The binder covers a stretch of β-strands and their adjoining loops on a DUF6265 domain-containing protein from an unclassified Sphingomonas, a surface that mixes aromatic and aliphatic side chains with polar and charged ones. All structures and binding effects here are computed rather than measured, and may be mistaken.

The target sequence is: MPLAATGSDDNTGLPEWLAGRWCGADGPQGQTCETWQQAAGGTMLGTSQTVKDGKTVAFEFLRITLEGGIAVYLPQPGGNPPVPFRAVAGKEGVTFVNAAHDYPQRIQYRRVSDMLTAEISLADGSKAMRWTFNRVH

The starting design, a 93-residue minibinder, is: MVELIFKGERPLTSKIKEKVYIARVDGRDLEMEVLASKSSNEYYANIKLESGDISSFIFPTNDSPDYKLSDDAKGLTVDEYLSLAKLVNEKNR

Structure prediction before any mutation:
């Protein structure tokens, strides 16, 4: 029998492809950037920040952590206590769901090359809102 | 000039209702749909533009000037978005 691996899976299941700095279009309404650190210790740390005219007009602290091998998204808009959203199976990107939440109930990230899309919605995908970001190198 | 006219509530699920308004912006009457999230203390708003595009934005349930616009947040100025946010907060105190 092969030897068992020793503790190497602490990041398995995290959407490590999210790592990087992602910014939307800059314009008169401001610019939103989302930044995700590389996975470490079963966790990815992130932020979202909108800046207009040299002032932050919105921000969120973000985490994705592993609970029992399942990724859990923990958004903190404005630093408020988080509501957890659990990953569900998906083909592209990662989808997090909390059907008991009022809104949003579904949060999806998708990446195609250097483009990242974040989308929130009700569980059935209705009432969707979307942000598209390009990777900043 | 920005005005907000309440039109009623619309059920989305058995437990969730949205509020529907007419947002009157520079003489344009635009349908605006608003959801409240008590857990995040935020409003989530969609505005249907005359083009058919949806303009979306998020703002706190307090009177903070913070906001977050979606990719489709166009057709209004930032001051108009902030004025609508303030009016939603005033109508829902």
């Amino acid at each position: 029998m092969p030897l068992a691996a020793t503790g190497s899976d602490d990041n398995t299941g995290l959407p490590e492809w999210l790592a990087g700095r992602w910014c939307g279009a800059d314009g008169p309404q401001g610019q939103t950037c989302e930044t995700w650190q590389q996975a470490a210790g079963g966790t990815m740390l992130g932020t979202s920040q909108t800046v207009k005219d040299g002032k932050t007009v919105a921000f969120e602290f973000l985490r994705i952590t592993l609970e029992g091998g399942i990724a859990v998204y923990l958004p903190q808009p404005g630093g408020n206590p988080p509501v957890p959203f659990r990953a569900v199976a998906g083909k592209e990107g990662v989808t997090f769901v909390n059907a008991a939440h009022d809104y949003p109930q579904r949060i999806q990230y998708r990446r195609v090359s250097d483009m990242l899309t974040a989308e929130i919605s009700l569980a059935d995908g209705s009432k969707a809102m979307r942000w598209t970001f390009n990777r900043v190198h | 000039m920005v005005e907000l006219i309440f039109k009623g509530e619309r059920p989305l699920t058995s437990k969730i209702k949205e509020k529907v308004y007419i947002a009157r912006v520079d003489g344009r009457d635009l349908e605006m749909e608003v959801l409240a999230s008590k857990s995040s203390n935020e409003y989530y708003a969609n505005i249907k533009l005359e083009s058919g595009d949806i303009s979306s934005f998020i703002f706190p349930t307090n009177d903070s000037p913070d906001y977050k616009l979606s990719d489709d947040a166009k057709g209004l100025t930032v001051d108009e978005y902030l004025s609508l946010a303030k009016l939603v907060n005033e109508k829902n105190r």

The first variant, K38R, changes a binder loop residue whose backbone hydrogen-bonds to the target's D102. What it produces, in the prediction, is essentially unaltered binding. Arginine makes the same bond, presumably because exchanging one long basic side chain for another leaves the main chain in place. K38 stays.

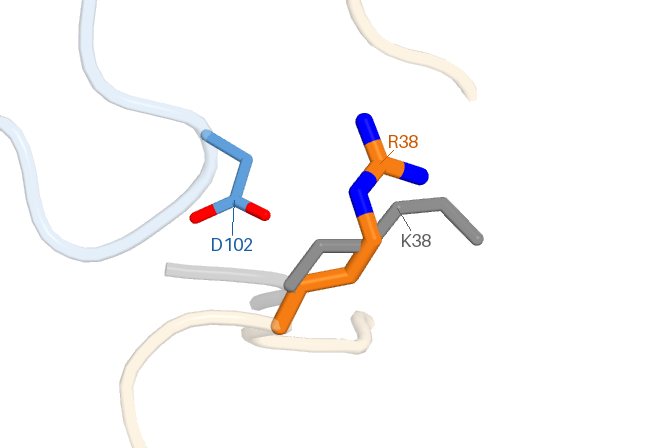
K38R beside the target's D102, with the old side chain in gray, the new one in orange and the target in blue. The close-ups each come from a single predicted structure, whose polar contacts are dashed; some don't hold up in repeat predictions, and the text doesn't count them.

N46F sits on the binder's fourth strand, where asparagine only grazes the target's K127 and M129. The predicted affinity it confers far exceeds that of the starting design. Phenylalanine rests against both residues, and its ring likely buries the methionine and the hydrocarbon stem of the lysine as a small amide cannot. F46 is carried forward.

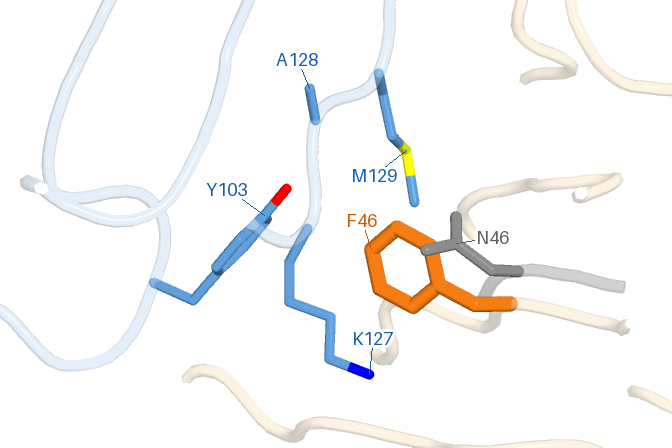
N46F with the target's Y103, K127, A128 and M129.

On the third strand, E33Q removes the charge from a glutamate that forms a salt bridge with the target's K127. Relative to the best design so far, it is expected to bind about the same. Glutamine hydrogen-bonds to K127 and the binder's L35 now leans on that lysine, which may offset the lost ion pair. E33 remains.

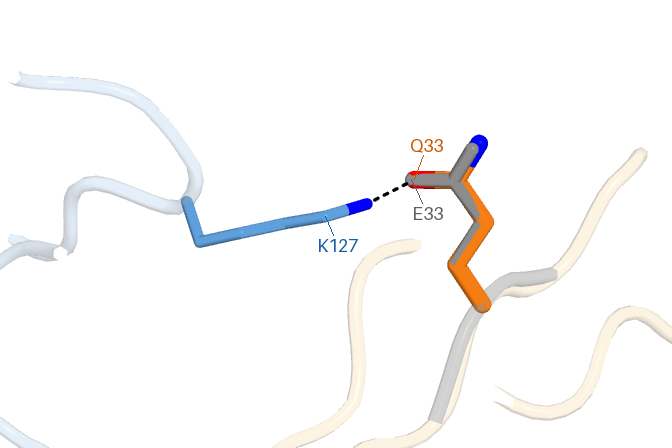
E33Q at the target's K127, with the old binder superposed on the new pose.

The next variant combines I16T, D71W and D72W. On the second strand, I16 touches the target's D102. In a loop, D71 lies along target residues R130 to T132, hydrogen-bonding at either end, and D72 pairs with the charge of R130. Together the replacements are predicted to leave binding roughly unchanged. T16 bonds to the backbone of D102 and touches the target's L122, while W71 and W72 meet its W131 and Q29, respectively. New packing seems to balance the loop's lost polar bonds, and none of the three is kept.

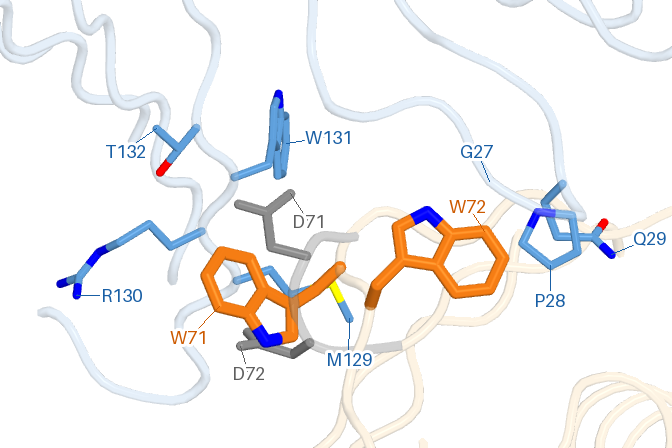
D71W and D72W near target residues including Q29, R130, W131 and T132.

N41L replaces a fourth-strand asparagine that only brushes the target's N80. It produces far weaker predicted binding, and the binder can no longer be placed reliably. So faint a contact does not explain the loss, though leucine might disturb the binder's preceding loop. N41 is retained.

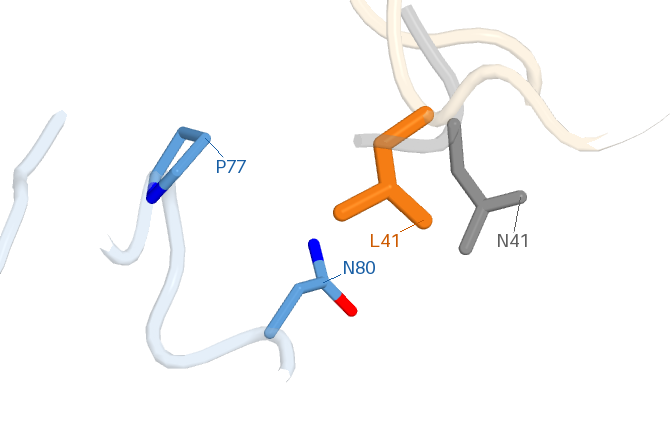
N41L superposed on the earlier design's pose, near the target's P77 and N80.

D71N neutralizes the loop aspartate that runs along the target's R130, W131 and T132. The computed affinity about equals that of the best design so far. Asparagine preserves the hydrogen bonds to the backbones of R130 and T132, suggesting that the charge is dispensable. The design keeps D71.

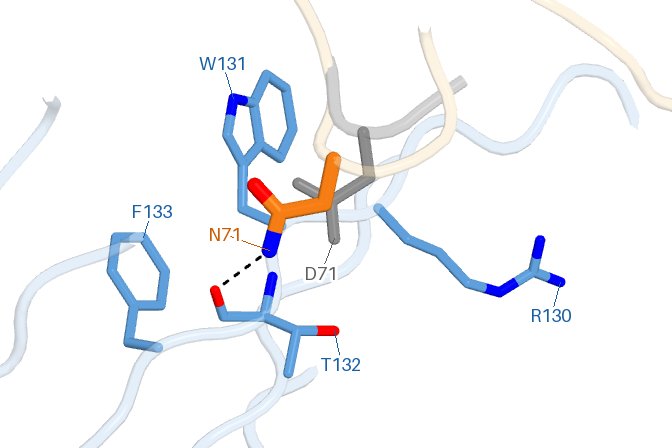
D71N alongside the target's R130, W131, T132 and F133.

S39L, Y67W and V78N come together. The loop residue S39 hydrogen-bonds to the target's H101, Y67 in another loop pairs backbones with its V57 and lies against it, and the helical V78 touches its Q29. This variant is expected to bind far worse than the best design so far. The binder sits differently, with L39 just reaching the target's T32 and T50, and neither W67 nor N78 holding a lasting contact. No single replacement can be blamed, and all are dropped.

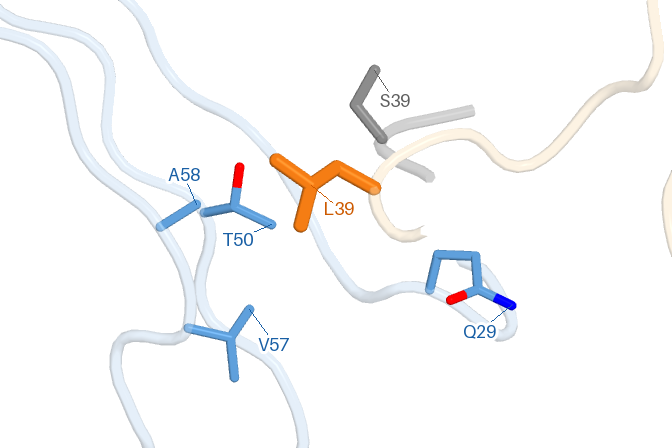
S39L with the target's Q29, T50, V57 and A58, the old binder superposed on the new pose.

Another variant joins S39T, F46I and L69K. Beforehand, S39 bonds to the target's H101, F46 covers its K127 and M129, and the loop residue L69 touches its Q29 and makes a backbone bond to its W131. The combination is predicted to weaken binding greatly. Yet T39 keeps its bond and adds the target's V83, I46 has the same partners as before, and K69 loses only Q29, while the binder's D71 gives up a bond to T132. Isoleucine may cover the patch less well than a flat ring, but the contacts do not settle the cause. The set is discarded.

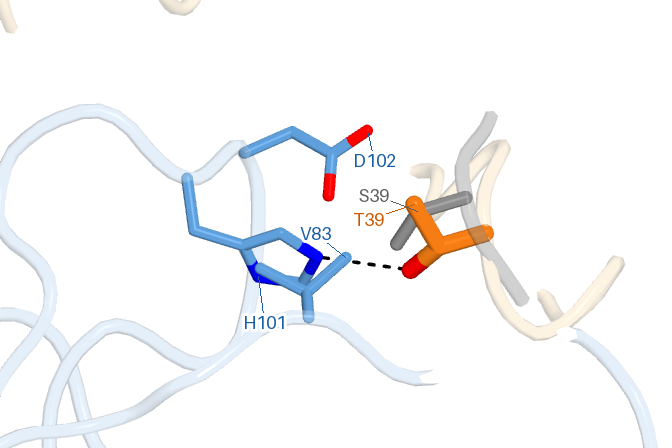
S39T among the target's V83, H101 and D102.

S70W enlarges a loop serine lying against the target's W131. The modelled result is much the same binding. Tryptophan merely skims R130 and W131, and the binder's L69 loses its backbone bond as other contacts form elsewhere. The extra bulk apparently finds no hollow to fill, and S70 stays.

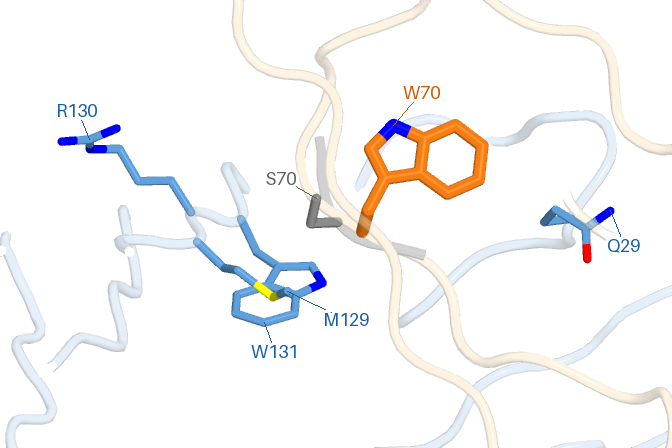
S70W near the target's Q29, M129, R130 and W131.

Y67V replaces the loop tyrosine that contacts the target's V57 and hydrogen-bonds to its backbone. The predicted affinity exceeds that of the best design so far. Valine instead rests on the target's Q29 and bonds to it through the main chain, while the binder's D66 gains a salt bridge with the target's K52. The smaller residue probably lets the loop settle into a better position. V67 joins F46 in the design.

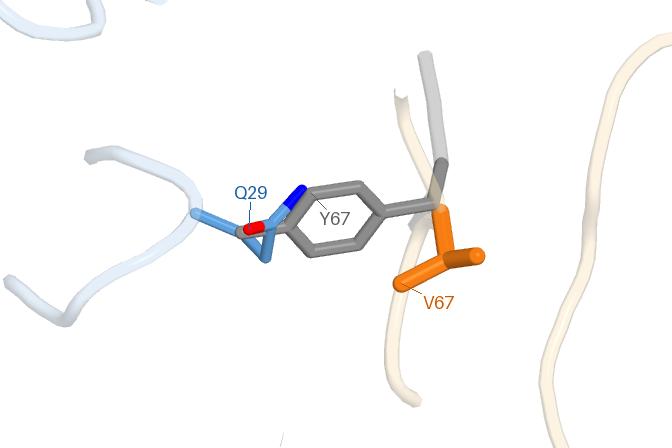
Y67V at the target's Q29, with the old binder superposed on the new pose.

D66E lengthens the acid now paired with the target's K52. It is expected to bind about as well as the best design so far. Glutamate loses the salt bridge and only grazes the target's K52 and V57, so that ion pair likely contributes little. The replacement is not adopted.

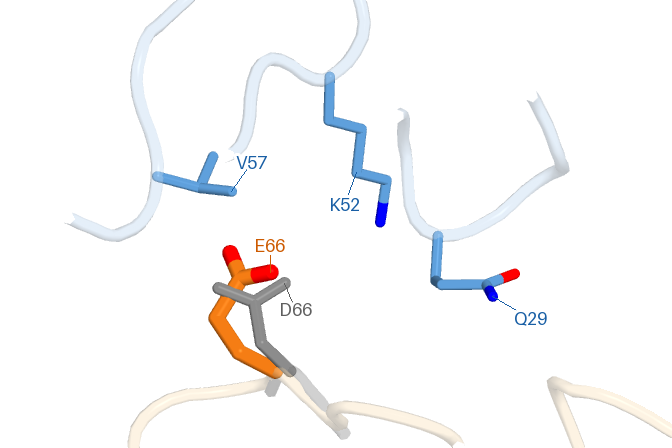
D66E with the target's Q29, K52 and V57.

E18R, Y44D and L69M are tried together. E18, on the second strand, forms a salt bridge with the target's K127; Y44, on the fourth, sits on its Y103, I120 and M129; and the backbone of L69 bonds to its W131. They are predicted to weaken binding sharply, and no dependable pose emerges. Arginine could repel K127, and aspartate would put a charge against a hydrophobic patch, though their effects cannot be separated here. None is carried forward.

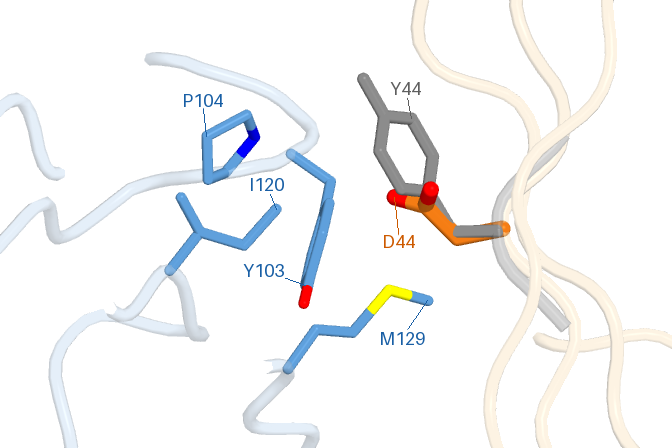
Y44D superposed on the earlier design's pose, facing the target's Y103, P104, I120 and M129.

L35Q, S39Q and F46Y alter the third-strand leucine against the target's Y103, the serine bonded to its H101, and the ring over its K127 and M129. What they produce is weaker predicted binding. Q35 still touches Y103, Q39 spreads across the target's P77, V83 and H101 with new hydrogen bonds nearby, and Y46 adds bonds to Y103 and the backbone of K127. Those bonds may not repay the cost of stripping water from the added polar groups, and the variant is set aside.

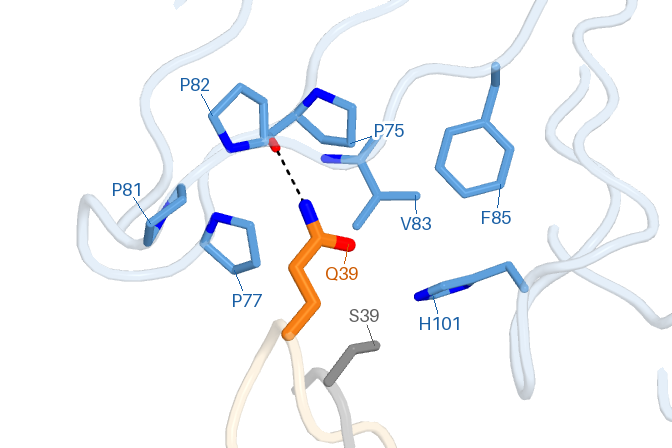
S39Q among target residues including P75, P77, V83 and H101.

K38T puts a short, branched residue where the binder's backbone bonds to the target's D102. Its computed affinity trails that of the best design so far. The pose changes and the bond disappears, leaving T38 in glancing contact with the target's Q29, T50 and A58. Since arginine is tolerated, branching close to the main chain may be what unsettles this loop. Lysine remains.

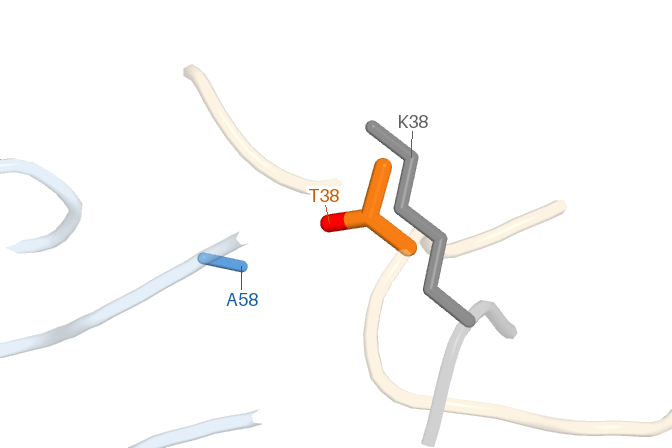
K38T near the target's A58, with the old binder superposed on the new pose.

A45L enlarges a fourth-strand alanine that scarcely reaches the target's M129. Relative to the best design so far, it is expected to bind far worse. Leucine has the same marginal contact, so the interface offers no explanation. Because side chains alternate along a strand, this one probably points away from the target and may crowd the binder's own core. A45 is kept.

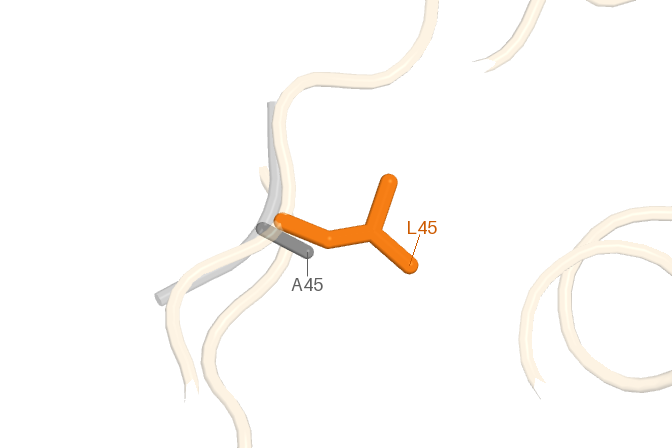
A45L, with no target residue close enough to be drawn.

E33Q, Y44F and D66F change the glutamate paired with the target's K127, the tyrosine on its Y103, I120 and M129, and the aspartate paired with its K52. They are predicted to strengthen binding. Q33 hydrogen-bonds to K127, F44 keeps the tyrosine's partners, and F66 lies across the target's Q29, T50 and V57, while the backbone of the binder's P65 picks up K52. As E33Q alone makes little difference in an earlier background, the gain likely comes from nonpolar burial by one or both phenylalanines. All three are carried forward.

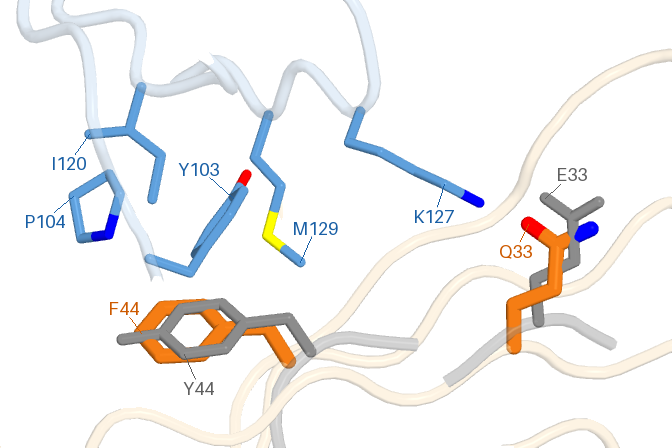
Y44F and E33Q with the target's Y103, P104, I120, K127 and M129.

F66Y adds a hydroxyl to the ring lying on the target's Q29, T50 and V57. It produces virtually unaltered binding in the prediction. Tyrosine loses Q29 but still covers T50 and V57, which suggests that the ring matters more than its tip. F66 stays.

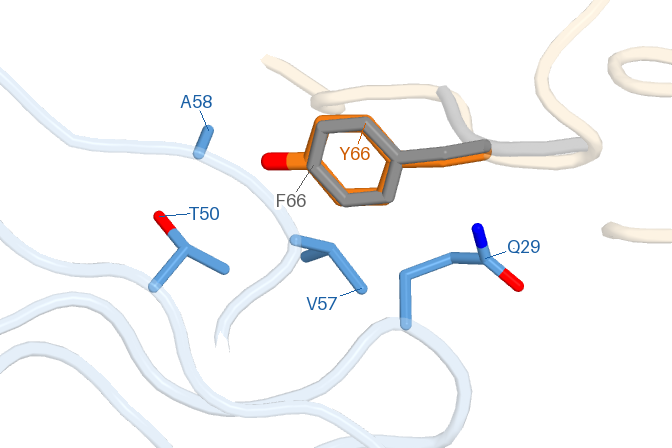
F66Y beside the target's Q29, T50, V57 and A58.

The best design overall carries E33Q, Y44F, N46F, D66F and Y67V. Its interface is modelled with confidence, and it is predicted to bind far better than the start.

Its sequence is: MVELIFKGERPLTSKIKEKVYIARVDGRDLEMQVLASKSSNEYFAFIKLESGDISSFIFPTNDSPFVKLSDDAKGLTVDEYLSLAKLVNEKNR

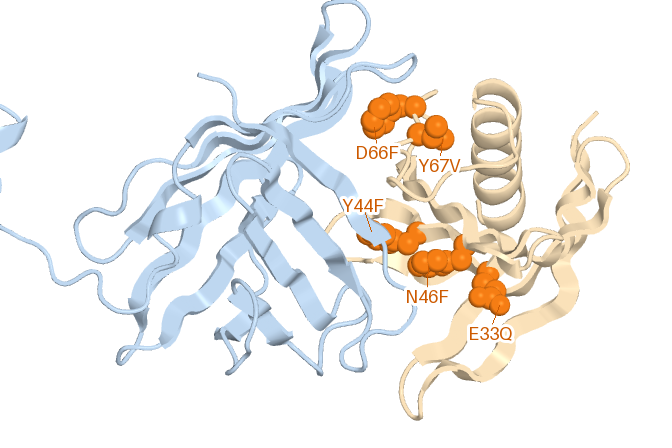
The whole final complex, with the target in pale blue, the binder in pale orange and the side chains that differ from the start as orange spheres.

The predictions favor a binder that presents aromatic, nonpolar side chains to the target's Y103, I120, M129 and the stem of K127. Phenylalanine at binder position 46 has the clearest support, with another ring at 44 and leucine at 35 alongside. The charged end of K127 is met by glutamate at 18 and either glutamate or glutamine at 33. Around the target's Q29, T50 and V57, the preferred loop has a compact valine at 67 and phenylalanine or tyrosine at 66, although the benefit of that ring is seen only in combination.

At the edges, the favored designs keep backbone hydrogen bonds from binder position 38, as lysine or arginine, to the target's D102, and from 69 and 71 to its R130–W131 strand, where extra bulk at binder positions 70 to 72 brings no evident gain. The predictions argue against leucine at 41 or 45 and threonine at 38. Less certainly, because they appear only in combinations, they also disfavor an acid at 44, a base at 18, isoleucine or tyrosine at 46, and larger substitutes for the serine at 39.